Target, a PqqD family protein from unclassified Bacteroidota (possibly one domain of it): MDKKYVRKKELLSSRMDNEIVMMHPESGKYFALNPVASRIWDLLETPHNLNELIEKLLKEFDVSEETCCKEVSAFLKEMSEKKLVVISEQG

Starting nanobody, numbered sequentially rather than by an antibody scheme: QVKLQESGGGLVQPGESLTLSCAVSVRGVIPDIMGWYRQAPGKQREMVASIAVGGTTNYLDSVKGRFTVSRDNTKNTVKLQMNSLKPEDTAIYYCNARILHRLYAEFYWGQGTQVTVSS

Co-folded model of the target and the binder:
């Protein structure tokens, strides 16, 4: 509930249409985010909790609240595990 | 995490064959696409062959009929059989894998293996 997510700042990225490509310069590893994930990435320039993200995405995409919550939660968990997103707790 | 290791490169004469192999070290997933790219000195990296988890293949026009890509999903390995090699096939060959997730795709590259065909 009080957890806020924010993206790490020092990744190389570029945008093609509504999709973001992020690269590690030394490893040859990169990620291509689809339009929904790209929007989440943009929002995470500033700290957001899960509910704030879901509210904004539901206004912008044709998706059920149940699906949005499930997919956003999974995405945030995966990005945190890869150290691309940082979690801060406010208490 | 995910590591790609190529093997099988070397120096050969025109008309000879080589088999490249790449082991993809990944846990709990099967890459949805694996394949091979190459880069000759002074040229851009180009796709040579790709193979989807379902078996669909794609090839660079200049290698069709000479090169065959295959994969073993149990071992997560991809191989490139290169027959009738020509001097213009000389390049560094890179293994590539795509892992598809629900909201994003990850792309991984190997370090490359040199293939040299004597002129």

The site spanned a target strand region (K29 to L33), the flanking loop residues G28 and N34, and helical residues including V36, E71, F75, E78, M79 and K82. The binder met it through CDR3, from R102 to Y108. Nothing here was made or tested; all structures and outcomes were computed.

## Round 1: M34L

With M34L in the binder's CDR1, predicted affinity was essentially unchanged. Neither methionine nor leucine kept steady contact with the target, and the starting sequence remained the working design.

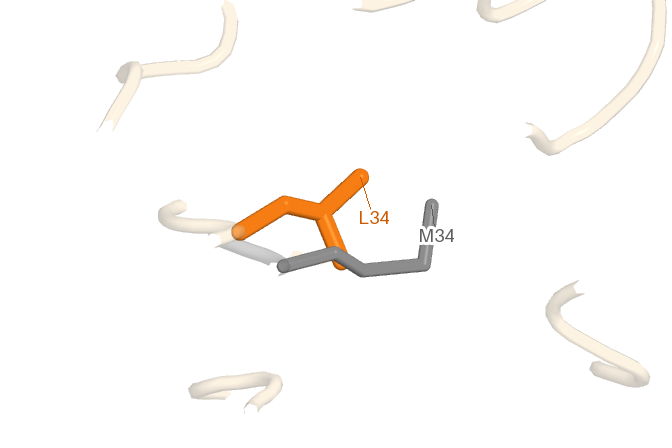
M34L, with no target residue near enough to draw; close-ups show old side chains in gray, new ones in orange and target residues in blue. Only one of the repeated predictions is pictured each time, with dashes for its possible hydrogen bonds; only those that persist from model to model count as bonds in the text.

## Round 2: A105P + F107A

A105P + F107A ranked far lower and could not be placed reliably. Binder A105 and F107 had made backbone hydrogen bonds to target A32 and Y30, respectively. Proline lacks an amide hydrogen and may have disrupted this pairing, though the edits were not separated.

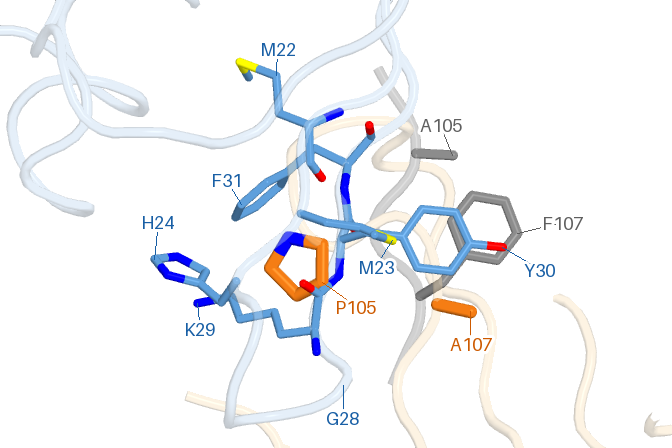
A105P + F107A laid onto the earlier design's pose, near target K29, Y30 and F31.

## Round 3: A105G

A105G alone made a far poorer predicted binder, with an uncertain pose. Glycine can still form the backbone bond to target A32, so its flexibility may instead have loosened this stretch of CDR3.

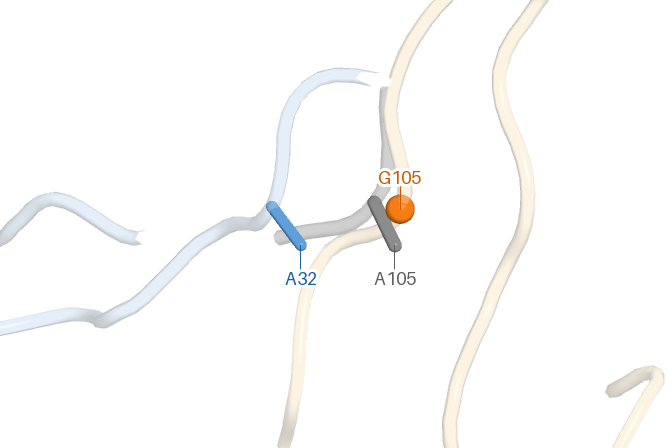
A105G beside target A32.

## Round 4: L103F

Predicted affinity was lower with L103F, and no dependable pose emerged. The binder's leucine had nestled against target N34, V36, E71 and F75, with a backbone hydrogen bond to N34. A rigid ring probably suited that space less well.

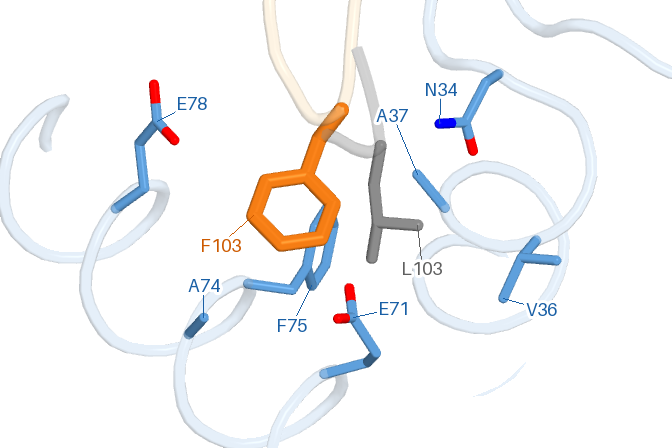
L103F among target N34, V36, E71 and F75.

## Round 5: Y104R

Y104R ranked far lower, leaving the binder's placement unresolved. The tyrosine had lain against target F31, L33, F75, E78, M79 and K82 and hydrogen-bonded to E78. Arginine might pair with E78, but likely fitted the largely hydrophobic pocket poorly.

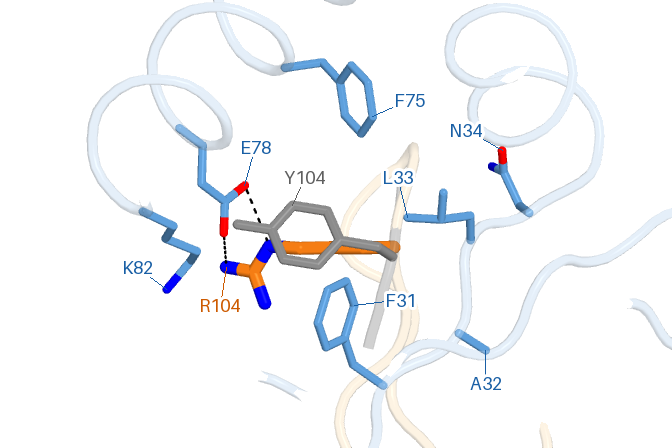
Y104R with target F31, L33, F75, E78 and K82.

## Round 6: F107R

F107R gave a far poorer predicted binder that lacked a trustworthy pose. The binder's phenylalanine had rested on target Y30 and A32, where a long, charged side chain was perhaps hard to accommodate.

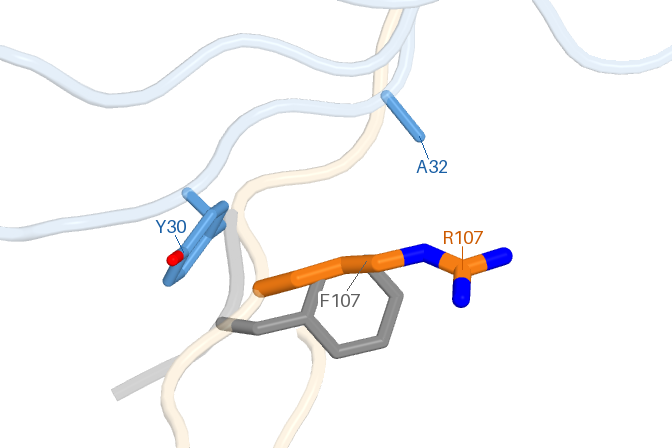
F107R next to target Y30 and A32.

## Round 7: L103G

With L103G, predicted affinity was far lower and the pose was uncertain. Glycine left no side chain to cover target V36 and F75. Together with round 4, this suggested a need for a medium-sized hydrophobic residue.

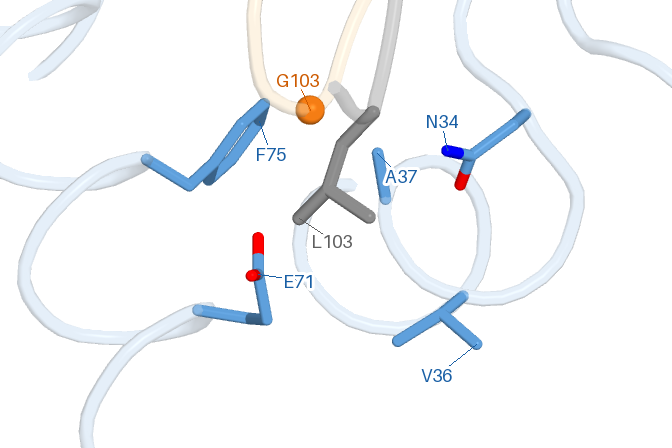
L103G near target N34, V36, E71 and F75.

## Round 8: Y104E + F107I

The pair Y104E + F107I ranked far lower and yielded no reliable complex. Glutamate replaced the pocket-filling ring with a negative charge near target E78, a plausible penalty. Isoleucine's own effect beside target Y30 remained unknown.

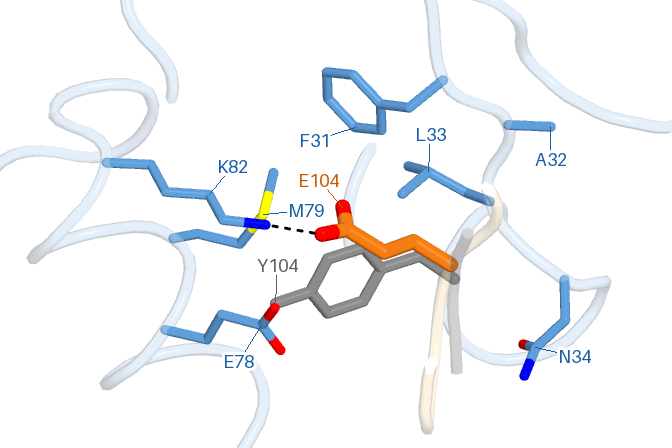
Y104E among target F31, L33, E78 and K82.

## Round 9: L103R + Y104F

L103R + Y104F was a far poorer predicted binder, with no convincing placement. Arginine put a charge where leucine had met target V36 and F75, while phenylalanine lacked the hydroxyl for bonding to target E78. Either could have been responsible.

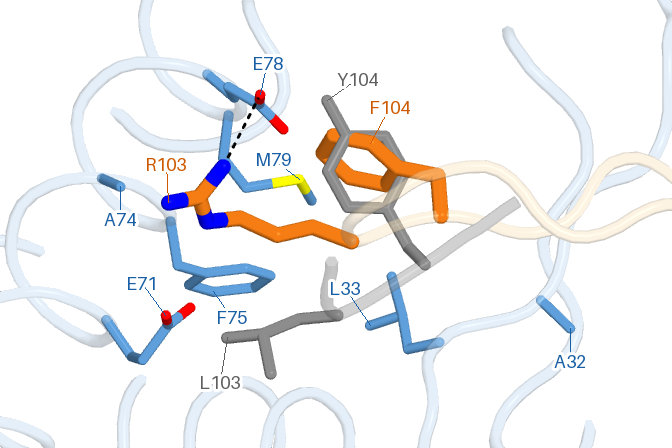
L103R + Y104F with target L33, E71, F75 and E78.

## Round 10: R102N + A105I

Predicted affinity came out far lower for R102N + A105I, and the pose was unsettled. Asparagine could not reproduce the salt bridge from binder R102 to target E71, and isoleucine added bulk beside target A32. Their shares could not be told apart.

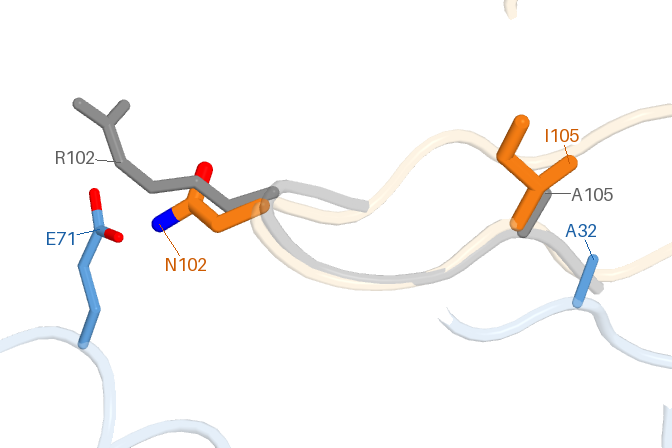
R102N + A105I with target E71 and A32.

## Round 11: V53I + F107G

V53I + F107G ranked far higher and became the working design. Binder position 53, in CDR2, had no steady target contact before or after. G107 gave up the ring's contacts with target Y30 and A32 but kept the backbone bond to Y30, and binder N96 gained a hydrogen bond to Y30. Removing the ring may have let N96 approach, although neither edit was tried alone.

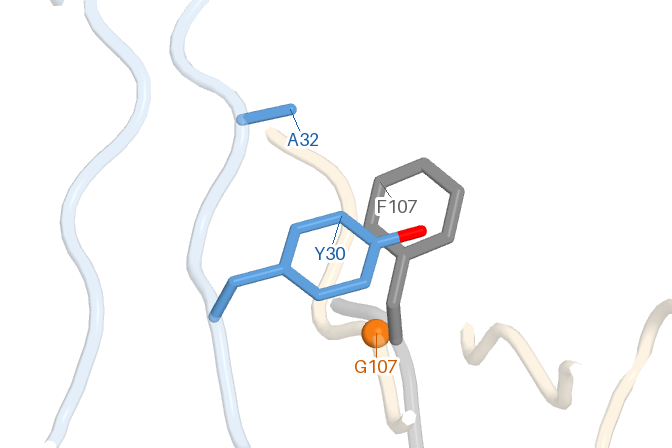
F107G beside target Y30 and A32.

## Round 12: G107Y

G107Y made a far poorer predicted binder than the new working design. Tyrosine kept the backbone bond and leaned against target Y30, but binder N96 lost its hydrogen bond to that residue. With I53 still present, this supported the idea that empty space at 107 was worth more than aromatic contact.

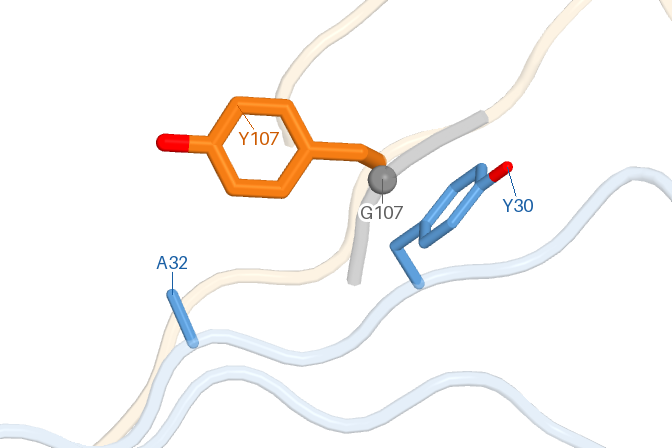
G107Y against target Y30 and A32.

## Round 13: R102Q + Y108F

R102Q + Y108F ranked about level with the working design and was not kept. Glutamine only grazed target N34 and E71, giving up the salt bridge, while phenylalanine lay against target K29 as tyrosine had. Unless the effects cancelled, neither the bridge nor the hydroxyl mattered much.

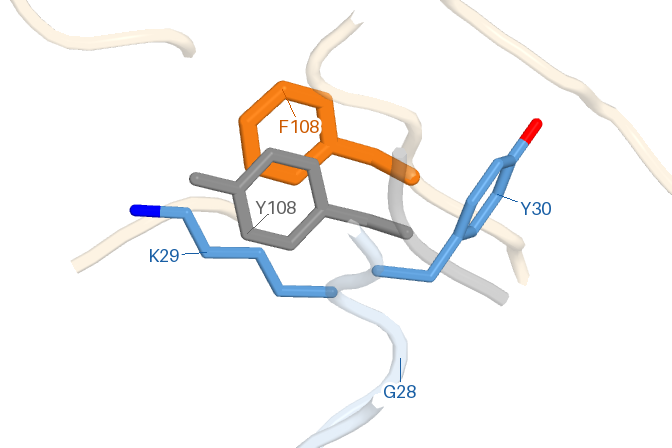
Y108F near target G28, K29 and Y30.

## Round 14: M34L + G107Y

For M34L + G107Y, predicted affinity was far lower. Binder L34 stayed out of steady contact, and Y107 again met target Y30 at the expense of the N96 bond. Also lost were binder E106's salt bridge to target K29 and binder W109's contact with Y30. Rounds 1 and 12 pointed to the tyrosine as the cause.

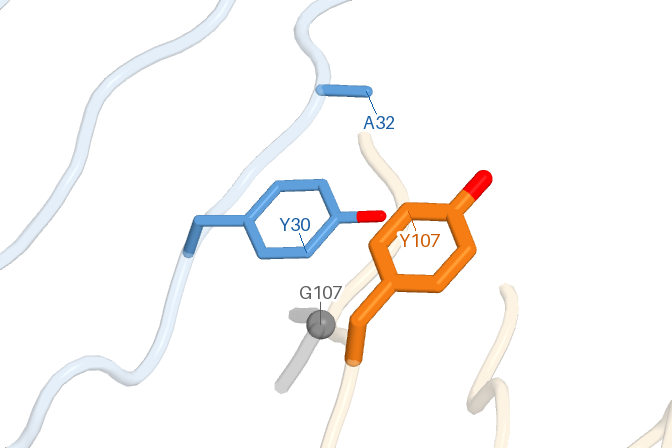
G107Y with target Y30 and A32.

## Round 15: A105V

A105V was a better predicted binder and was carried forward. Valine kept the backbone bond to target A32 and added no steady contact, so contacts did not explain the gain. Its preference for extended backbones may have steadied the pairing, consistent with glycine's poor showing. Isoleucine shares that preference, but was larger and had been tried only with R102N.

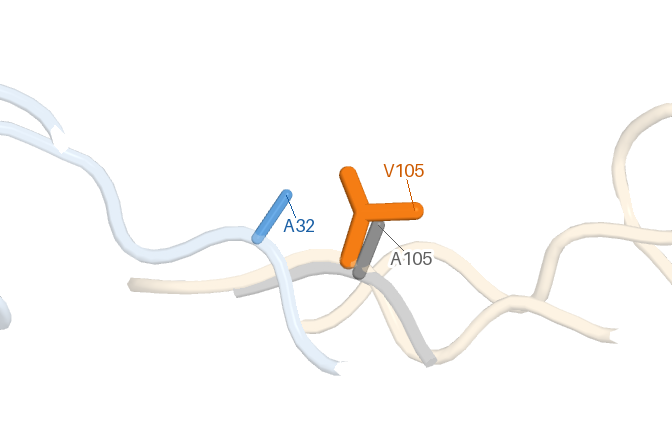
A105V beside target A32.

## Round 16: Y104W

Y104W ranked far lower. Tryptophan still touched target L33, F75, E78 and M79, but lost F31, K82 and the hydrogen bond to E78. The pocket apparently suited tyrosine's size and hydroxyl better than a larger ring system.

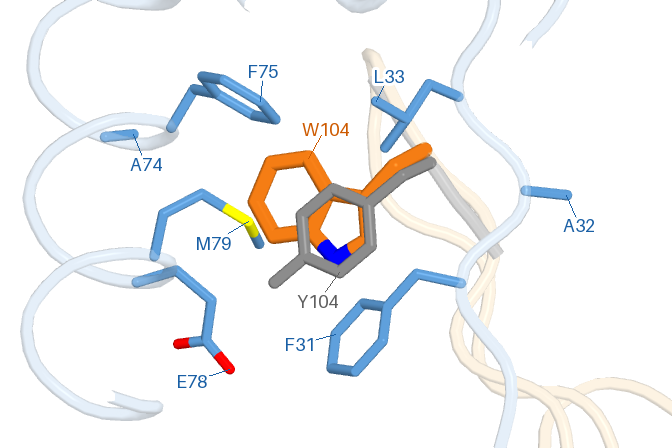
Y104W among target F31, L33, F75, E78 and M79.

## Final design

The best design came from round 15 and carried V53I + A105V + F107G. It ranked far higher than the start, with a confidently modelled interface.

Final sequence: QVKLQESGGGLVQPGESLTLSCAVSVRGVIPDIMGWYRQAPGKQREMVASIAIGGTTNYLDSVKGRFTVSRDNTKNTVKLQMNSLKPEDTAIYYCNARILHRLYVEGYWGQGTQVTVSS

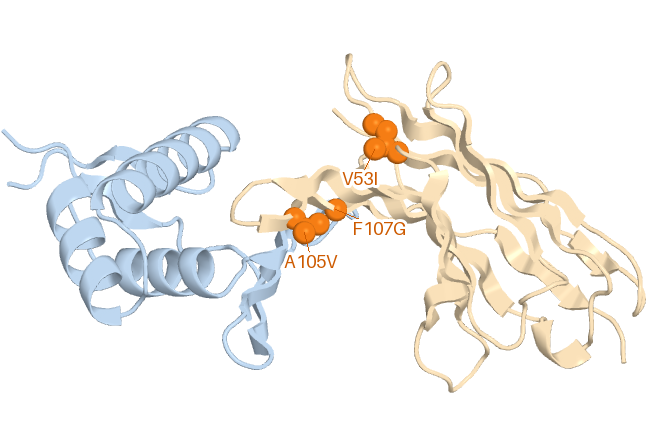
The final complex, with the target in pale blue, the binder in pale orange and the side chains changed by V53I + A105V + F107G as orange spheres.

The predictions favored a CDR3 running along the target's strand, with backbone hydrogen bonds from binder L103, V105, G107 and framework W109 to target N34, A32, Y30 and G28, respectively. Binder L103 and Y104 anchored it, leucine against target V36 and F75, and tyrosine in the hydrophobic pocket with its bond to E78. Valine was preferred at 105. Glycine was preferred at 107, probably leaving target Y30 accessible to binder N96 and W109. Binder E106 paired with target K29 and K82 but was never varied, while positions 102 and 108 seemed more tolerant.

The predictions argued against glycine or phenylalanine at binder position 103, charged or larger residues at 104, glycine and probably proline at 105, and bulky side chains at 107.